# Designing a minibinder against HisH

A surface that mixes greasy side chains, backbone polar groups and charges poses a problem of chemical matching: a binder must cover the nonpolar parts without leaving buried polar groups unpaired. The site considered here is such a surface, on the imidazole glycerol phosphate synthase subunit HisH from Actinomycetes. All structures and binding effects described are computed, and none is measured.

Target sequence: MTGDLATAMEADGLLVPGVGAYAACMAGLREIHGPRLIARRLSGGRPVLGICVGMQVLFERGVEHGVETDGCDEWPGVVERLQAPVVPHMGWNTVEVPSGTSLFAGVEDQRFYFVHSYGVRDWSLVTNSRTRAPLVTWAEHGGDRFVAAVENGPLTATQFHPEKSGDAGAALLRNWVLGL

Starting minibinder, 66 residues: DLEKALKKIEEILKKVGGVKSIEFVEGLPLISIKKEKGPINIKFFAELISLSTDYLALVEKIKKNQ

The predicted pose of the binder on its target:
Amino acid sequence: MTGDLATAMEADGLLVPGVGAYAACMAGLREIHGPRLIARRLSGGRPVLGICVGMQVLFERGVEHGVETDGCDEWPGVVERLQAPVVPHMGWNTVEVPSGTSLFAGVEDQRFYFVHSYGVRDWSLVTNSRTRAPLVTWAEHGGDRFVAAVENGPLTATQFHPEKSGDAGAALLRNWVLGL
Amino acid sequence: DLEKALKKIEEILKKVGGVKSIEFVEGLPLISIKKEKGPINIKFFAELISLSTDYLALVEKIKKNQ
């Protein structure tokens, strides 16, 4: 069943799985005011989960083949090509989860499935004393370190595909759904 | 075939528990979830999400071929 923007605003959870390259995904989102929808949900404390490219578009901008595309700008940072000997990063990998995670409860030491050529390699979010700092999970591929997940109030995102990550991914998705 | 993909999604949704409905926003790679009380079968939920992301990828592929 196809819903409209009102349905997406009223939903208990909104997933942004991302399809296509960064620029194509952003063009699709902007066509129906997706960035504003996401911002409005977050203003109301309503959960959003970004997956893979859907995580990437939540950042300031993306750079693909020298072309810059503005993102949703919910988080500062630039999505850029991984600087590893082998790209794409494709396969199962562990992550470095910070203390206090809700998303990774019970699966902090597990492996998750990654398939991506781009990522956020620097995290520079500045918070004031009245807000909780985001929980940032990192991963490494071929000596290149990148953001693998973020937990930031109602906004959650993973670079990996939890829906394709076996039992660990299923448990992570359950943790997210339980908080809706 | 989009119709077959949607039927698979509907069949899995019946098995998940704890999720009332899942909806696709027209023209967007977005998935809306309506939750209900009760236990959730996490393996079927993960499969539901995987089928849903595959469906959106298929929609995008068809749009590129037009």
């Amino acid at each position: 069943m196809t819903g409209d923007l009102a349905t997406a605003m009223e939903a208990d959870g909104l997933l942004v799985p991302g399809v296509g390259a960064y620029a194509a995904c952003m063009a699709g989102l902007r066509e129906i005011h997706g960035p504003r929808l996401i911002a409005r949900r977050l203003s109301g404390g309503r959960p959003v989960l970004g997956i893979c490219v859907g995580m990437q578009v939540l950042f300031e901008r993306g750079v693909e083949h020298g072309v810059e595309t503005d993102g949703c700008d919910e988080w500062p940072g630039v999505v850029e090509r991984l600087q590893a000997p082998v790209v794409p990063h494709m396969g199962w990998n562990t992550v470095e989860v910070p203390s206090g995670t809700s998303l990774f409860a019970g699966v902090e030491d597990q492996r998750f499935y990654f398939v991506h050529s781009y990522g956020v390699r620097d995290w520079s979010l500045v918070t004031n004393s009245r807000t909780r700092a985001p929980l940032v999970t990192w991963a490494e591929h071929g000596g290149d370190r990148f953001v693998a997940a973020v937990e930031n109030g109602p906004l959650t995102a993973t670079q990996f595909h939890p829906e394709k990550s076996g039992d660990a991914g299923a448990a992570l998705l359950r943790n997210w759904v339980l908080g809706l | 075939d989009l119709e077959k993909a949607l039927k698979k999604i509907e069949e899995i949704l019946k098995k998940v528990g704890g999720v009332k409905s899942i909806e696709f926003v027209e023209g967007l790679p977005l998935i809306s979830i309506k939750k209900e009380k009760g236990p959730i079968n996490i393996k079927f939920f993960a499969e539901l999400i995987s089928l849903s992301t595959d469906y959106l990828a298929l929609v995008e592929k068809i749009k590129k071929n037009q």

In the starting model, the binder's second strand pairs with the target backbone at D12, G13 and L15, while its second helix runs from target A170 past E163 and K164 to P17. Each candidate is built from, and compared with, the best design up to that point, called the baseline. Residues belong to the binder unless attributed to the target.

## Candidate 1: E26→D, S50→Y, L56→A

Loop residue E26 forms a backbone hydrogen bond with target G3. On the second helix, S50 touches target E163 and hydrogen-bonds to target K164, and L56 rests against target P17.

Computed binding goes down sharply, and the baseline stays. The complex cannot be modelled reliably, so there are no new contacts to interpret and no mutation can be singled out.

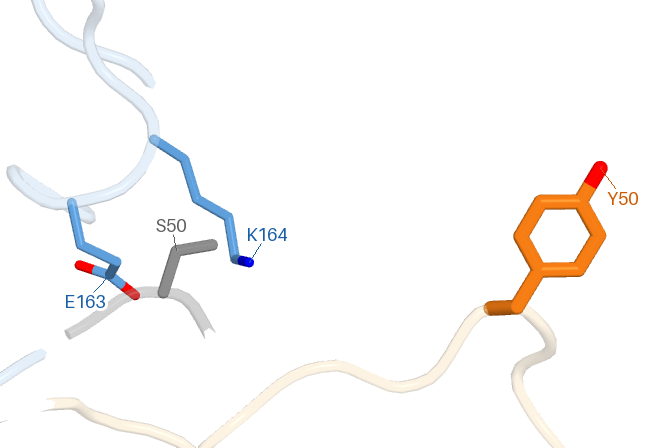
S50→Y beside target E163 and K164, laid onto the baseline pose, with the old side chain gray, the new one orange and target residues blue. Each close-up shows one of several predicted models, with close polar atoms joined by dashes; a bond that most other predictions lack is treated as absent in the text.

## Candidate 2: A46→Q, T53→V

Both positions lie on the second helix, where A46 touches target A170 and T53 meets target P17.

This candidate is predicted to bind more tightly and becomes the baseline. Q46 hydrogen-bonds to the backbone of target P162 and G166 and lies against target E163, A170 and L173. V53 keeps the contact with target P17, replacing a hydroxyl with a methyl group that plausibly suits the nonpolar ring better. Either mutation could account for the gain.

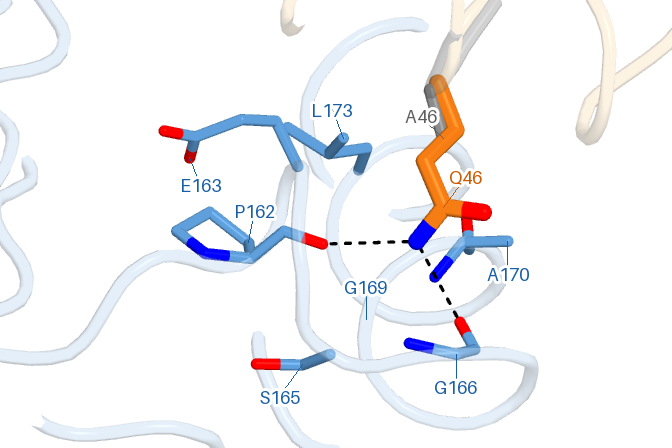
A46→Q among target P162, E163, G166, A170 and L173.

## Candidate 3: I9→F, K35→V

I9, on the first helix, has no lasting target contact. Loop residue K35 touches target D12 and L180, bonding to the former through its backbone and to the backbone of target V177 through its side chain.

Predicted binding is reduced, so neither mutation is kept. F9 reaches target M1, V35 gives up the bond to target V177, and I33 loses contact with target L15. The larger ring may disturb the binder's own packing, though its effect cannot be separated from that of V35.

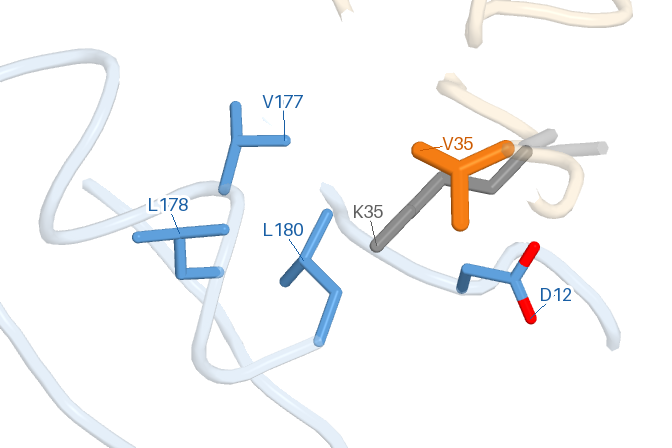
K35→V near target D12, V177 and L180.

## Candidate 4: K20→E, P29→A, K35→P

K20, on the first strand, makes no regular target contact. P29, on the second, only grazes target L15 to G18 and C25, while K35 bonds to target D12 and V177.

Computed binding goes up, and all three mutations enter the baseline. A29 forms a backbone hydrogen bond with target P17, E20 meets target T7, and V25 settles against target G28 and I32. P35 touches target D12 but makes neither of the lysine's bonds. Alanine has the backbone NH that proline lacks, so extended strand pairing is a likely explanation, although the mutations arrive together.

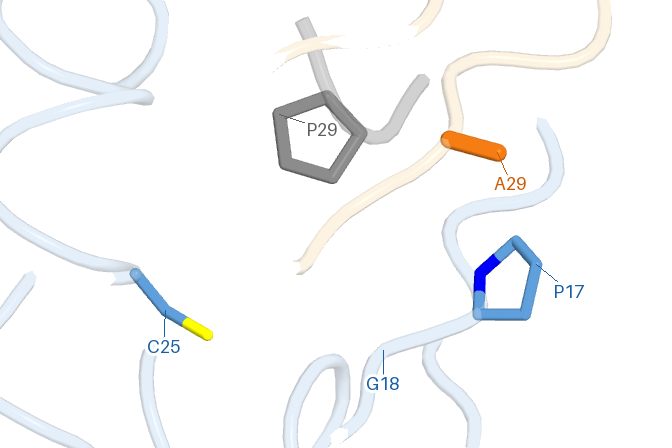
P29→A beside target P17, G18 and C25.

## Candidate 5: E23→K, Q46→A

E23, on the first strand, brushes target M1 to D4. Q46 bonds to the backbone of target P162 and G166.

Predicted binding is essentially unchanged, and the baseline stands. K23 reaches target D4 and I32, while A46 retains only the contact with target E163. Either the glutamine's bonds contribute little or the lysine compensates.

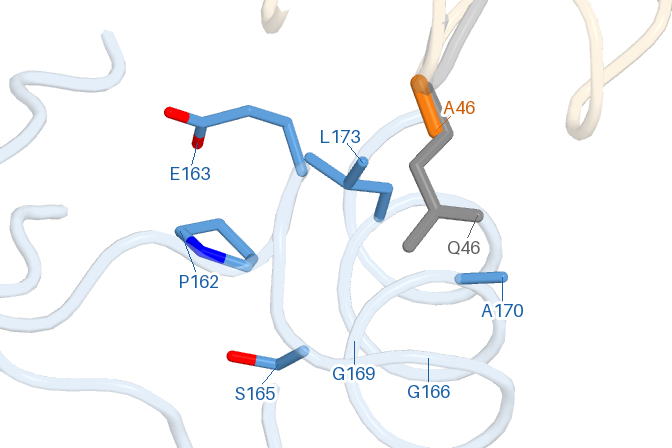
Q46→A near target P162, E163 and G166.

## Candidate 6: I33→N, I42→F, L56→N

I33 pairs with the backbone of target D12 and G13 and nestles against target W176 and L180. Helix residue I42 covers target A170, R174 and V177, whereas L56 now only skims target P17 to V19.

The result is expected to be a much weaker binder and is dropped. No dependable pose emerges. A polar amide among nonpolar groups at 33, or a crowding ring at 42, could be responsible.

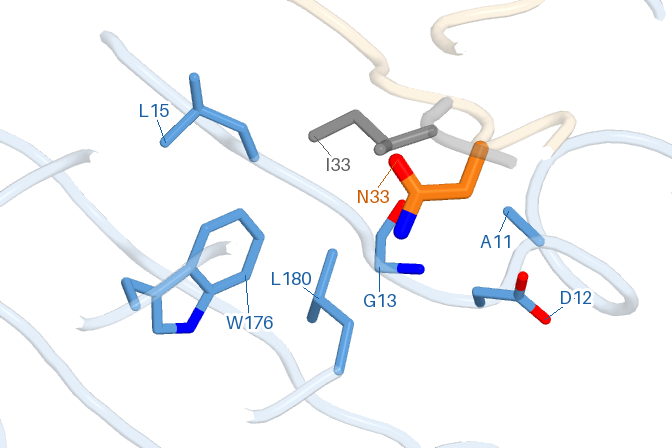
I33→N laid onto the baseline pose, near target D12, G13, W176 and L180.

## Candidate 7: E10→T, I22→D, I33→N

E10, on the first helix, stays clear of the target, and strand residue I22 lightly touches target T2. I33 sits against target G13, W176 and L180.

This candidate is far inferior by the score and is discarded, again without a trustworthy pose. The mutation shared with candidate 6 is I33→N, which suggests that this position needs a hydrophobic side chain. A charge at 22 may also destabilize the binder itself.

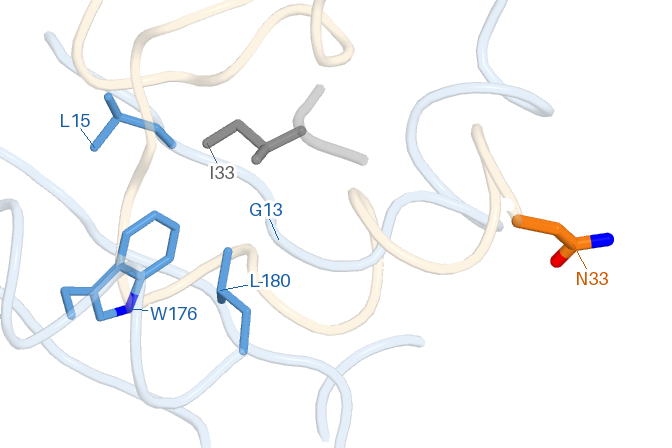
I33→N laid onto the baseline pose, with target G13, L15, W176 and L180.

## Candidate 8: E36→K, Q46→A

Loop residue E36 holds a negative charge near that of target D12. Q46 bonds to the target's P162 and G166.

Computed binding stays about level, leaving the baseline in place. K36 touches target D12 and bonds to it through the backbone, while A46 scarcely reaches target E163 and L173. Relief of repulsion might offset the lost bonds, or both effects may be small.

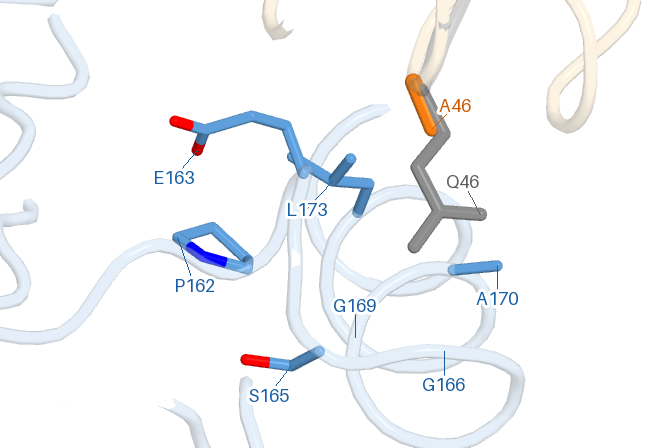
Q46→A facing target E163, A170 and L173.

## Candidate 9: E36→K, F45→L

E36 neighbours target D12, and F45, on the second helix, lies against target L15 and V177.

The candidate is predicted to bind about as tightly as the baseline and is not adopted. K36 again bonds to target D12, and L45 keeps target L15 but no longer reaches target V177. A smaller hydrophobic side chain appears tolerable here, and the charge reversal again brings no evident net benefit.

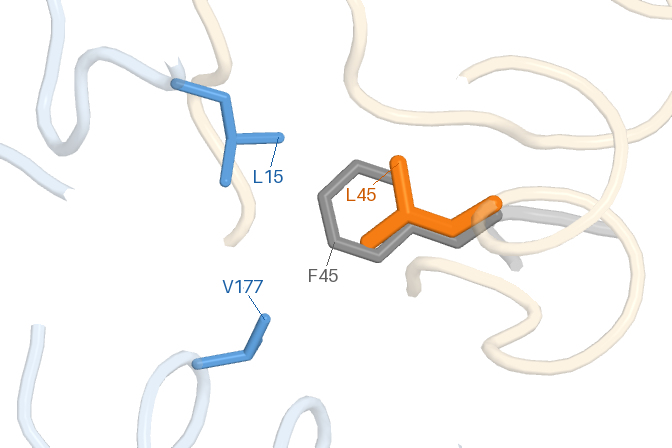
F45→L with target L15 and V177.

## Candidate 10: E10→Y, I31→V, V53→I

E10 makes no lasting target contact. I31 pairs with the backbone of target L15 and touches both it and target P17, which V53 also covers.

Predicted binding hardly moves, so the baseline remains. Y10 stays off the interface. V31 preserves the pairing but loses target P17, while I53 touches target P17 and V19, and the salt bridge from D54 to target K164 disappears. These conservative hydrophobic exchanges may simply redistribute the packing.

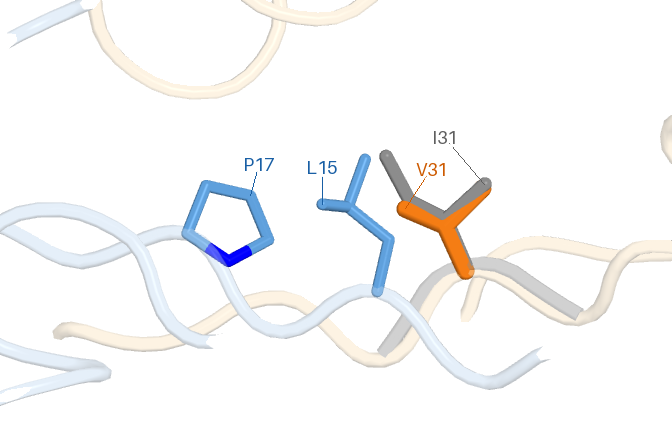
I31→V beside target L15 and P17.

## Candidate 11: L30→V, S50→F, E60→N

Strand residue L30 meets target I32. S50 touches target E163 and bonds to target K164, and E60, further along the helix, grazes target G20 and A21.

By the score this candidate roughly equals the baseline, which is retained. V30 contacts target L14 instead, N60 bonds to the backbone of target V19, and F50 lies against target E163 and K164. Both the serine's hydrogen bond and the D54 salt bridge are lost. Since a ring fits at 50, bulk there seems an insufficient explanation for candidate 1.

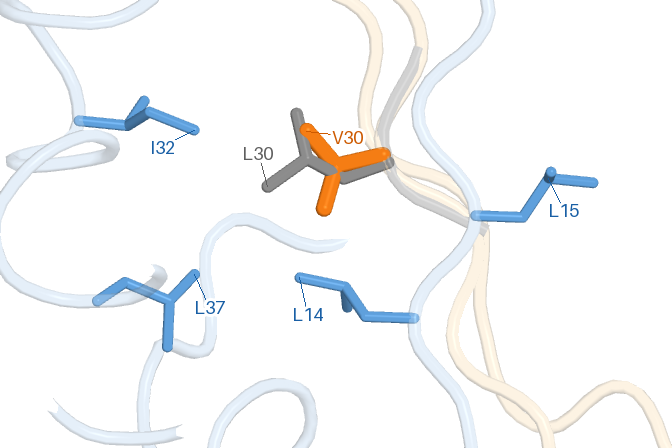
L30→V among target L14, L15, I32 and L37.

## Candidate 12: E20→Y, P35→E, L56→R

E20 touches target T7, P35 rests on target D12, and L56 lies at the fringe of target P17 to V19.

This combination is predicted to bind more weakly and is set aside. Y20 keeps target T7, and R56 just brushes target V19. E35 regains a backbone bond to target D12 and touches target L180, but brings its carboxylate near the aspartate's. Repulsion there, beside the already acidic E36, is one plausible cost.

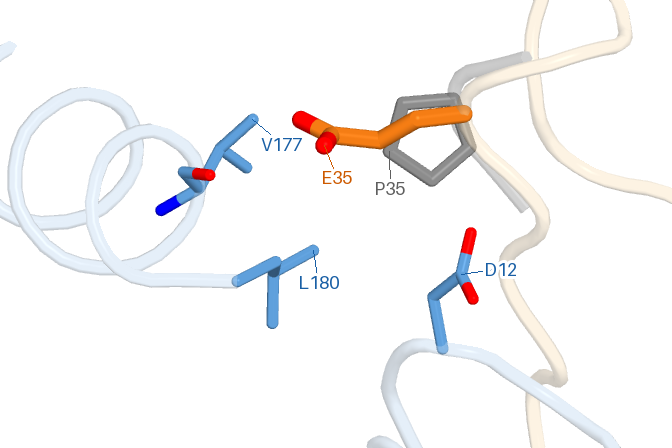
P35→E near target D12, V177 and L180.

## Candidate 13: L6→F, I22→L, E23→M

L6, on the first helix, is away from the interface. I22 and E23 make only glancing contact with the target's first few residues.

An equally strong binder is expected, approximately, and the baseline holds. F6 and L22 have no lasting target contact, while M23 reaches target L5 and I32. As with K23, added contact at this edge yields no clear gain.

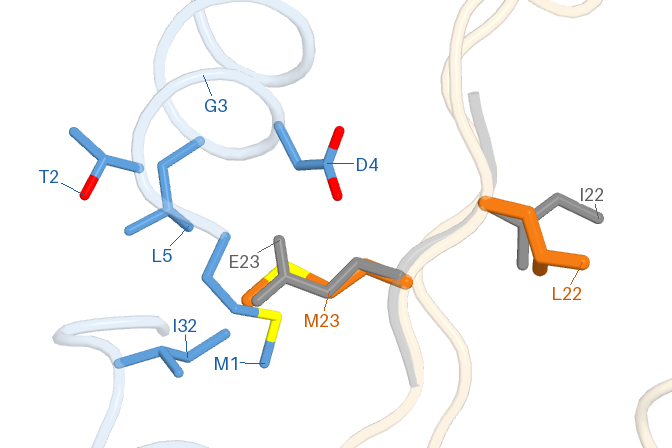
E23→M and I22→L near target M1 to L5 and I32.

## Candidate 14: Q46→A, A57→E

Q46 bonds to target P162 and G166, and A57, on the same helix, only just reaches target V19.

Computed binding is little changed, and neither mutation is carried forward. A46 forfeits the bonds, E57 leans on target V19, and V53 loses contact with target P17. Alanine at 46 has now proved neutral with three different partners, which suggests that the glutamine is dispensable and that V53 may have mattered more in candidate 2.

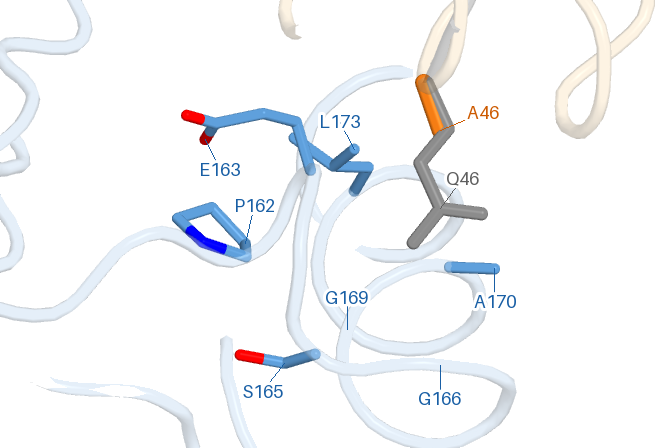
Q46→A beside target P162, G166 and L173.

## Candidate 15: I9→Y, E60→Q

I9 is out of regular contact with the target, and E60 skims target G20 and A21.

The candidate is inferior by the score, so the baseline continues. Q60 touches target V19 and bonds to its backbone, Y9 stays off the target, and V53 loses target P17. The contacts do not clearly explain the decline. Both candidates with a ring at 9 lose ground, perhaps through strain within the binder.

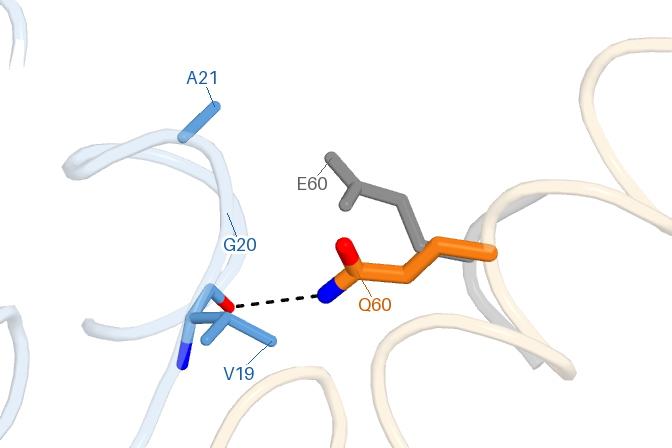
E60→Q near target V19, G20 and A21.

## Candidate 16: A29→P, Q46→A

A29 pairs with the backbone of target P17, and Q46 bonds to target P162 and G166.

Predicted binding is greatly reduced, and the candidate is rejected. P29 still touches target P17 but cannot donate the hydrogen bond, A46 touches only target E163, and V25 leaves target G28. Because Q46→A is tolerated elsewhere, the proline is the probable cause, which supports the reading of candidate 4.

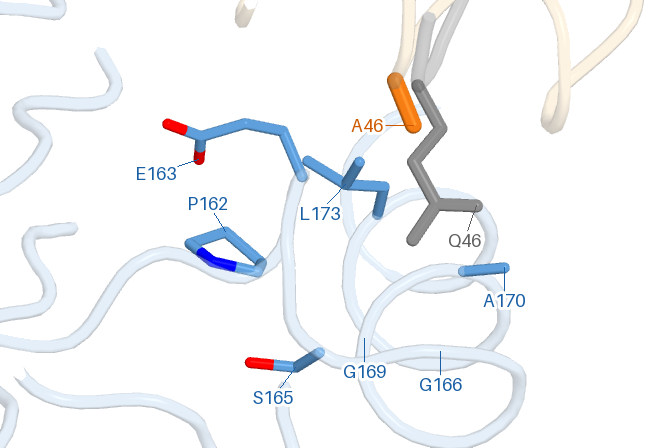
Q46→A with target P162, E163, G166 and A170.

## Candidate 17: E26→N, I31→F

E26 now rests against target A24. I31 pairs with target L15 and lies across target L15 and P17.

Computed binding goes neither up nor down appreciably, and the baseline is kept. N26 adds a bond to the backbone of target A24, and F31 preserves the isoleucine's contacts. With valine also tolerated, position 31 seems flexible about hydrophobic size while the pairing survives.

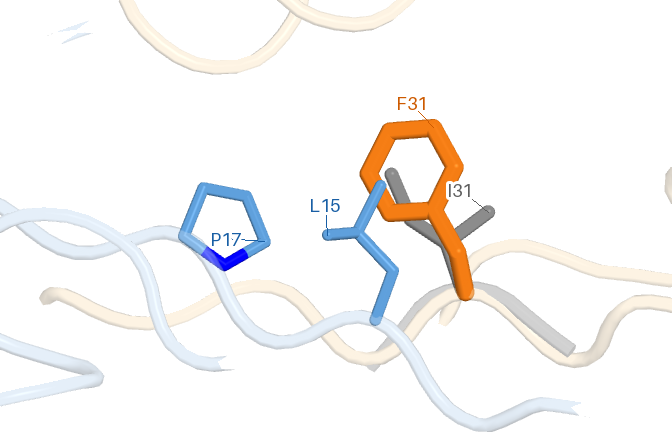
I31→F against target L15 and P17.

## Candidate 18: I33→Q, S50→H, E60→K

I33 pairs with target D12 and G13 and touches target W176 and L180. S50 bonds to target K164, and E60 grazes target G20 and A21.

A weaker binder is expected, and the mutations are not kept. The pose shifts: Q33 retains target D12 and L180 but loses target G13 and W176. H50 lies against target E163 and K164, K60 bonds to the backbone of target A24, and E26 approaches the similarly charged target E31. A polar residue at 33 is again a likely contributor.

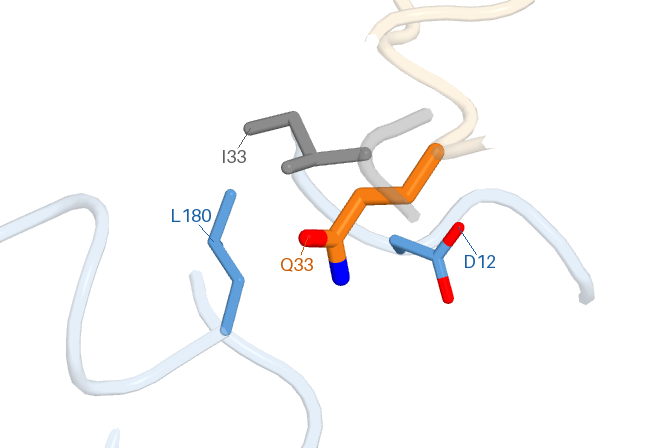
I33→Q near target D12 and L180, with the old binder laid onto the new pose.

## The resulting design: K20→E, P29→A, K35→P, A46→Q, T53→V

Candidate 4 is the best overall. It is predicted to bind far more tightly than the starting design, with a confidently modelled interface.

Final sequence: DLEKALKKIEEILKKVGGVESIEFVEGLALISIKPEKGPINIKFFQELISLSVDYLALVEKIKKNQ

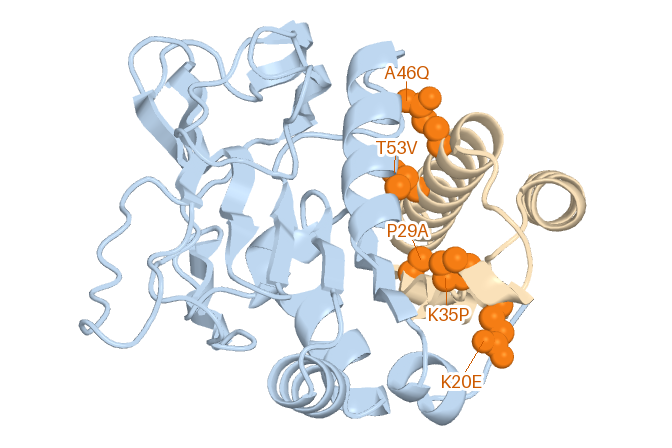
The final complex, with the target pale blue, the binder pale orange and the mutated side chains as orange spheres.

## What the predictions favor at this site

The predictions favor a binder strand paired along the target's backbone, through positions 29, 31 and 33 to target P17, L15 and D12–G13. Position 29 appears to need a free backbone NH, as alanine provides. Position 31 accepts valine, isoleucine or phenylalanine, whereas position 33 is best left as isoleucine against target W176 and L180.

On the second helix, the favored design presents hydrophobic residues at 42, 45 and 49 to target L15, A170, L173 and V177, and valine or isoleucine at 53 to target P17. The polar contacts of Q46, S50 and D54 look more negotiable, as do extra contacts from 23, 26 and 36.

The clearest things to avoid are proline at 29 and polar amides at 33. Aromatic rings at 9 and an acid at 35, beside target D12, are also suspect, although each appears only in combination with other mutations.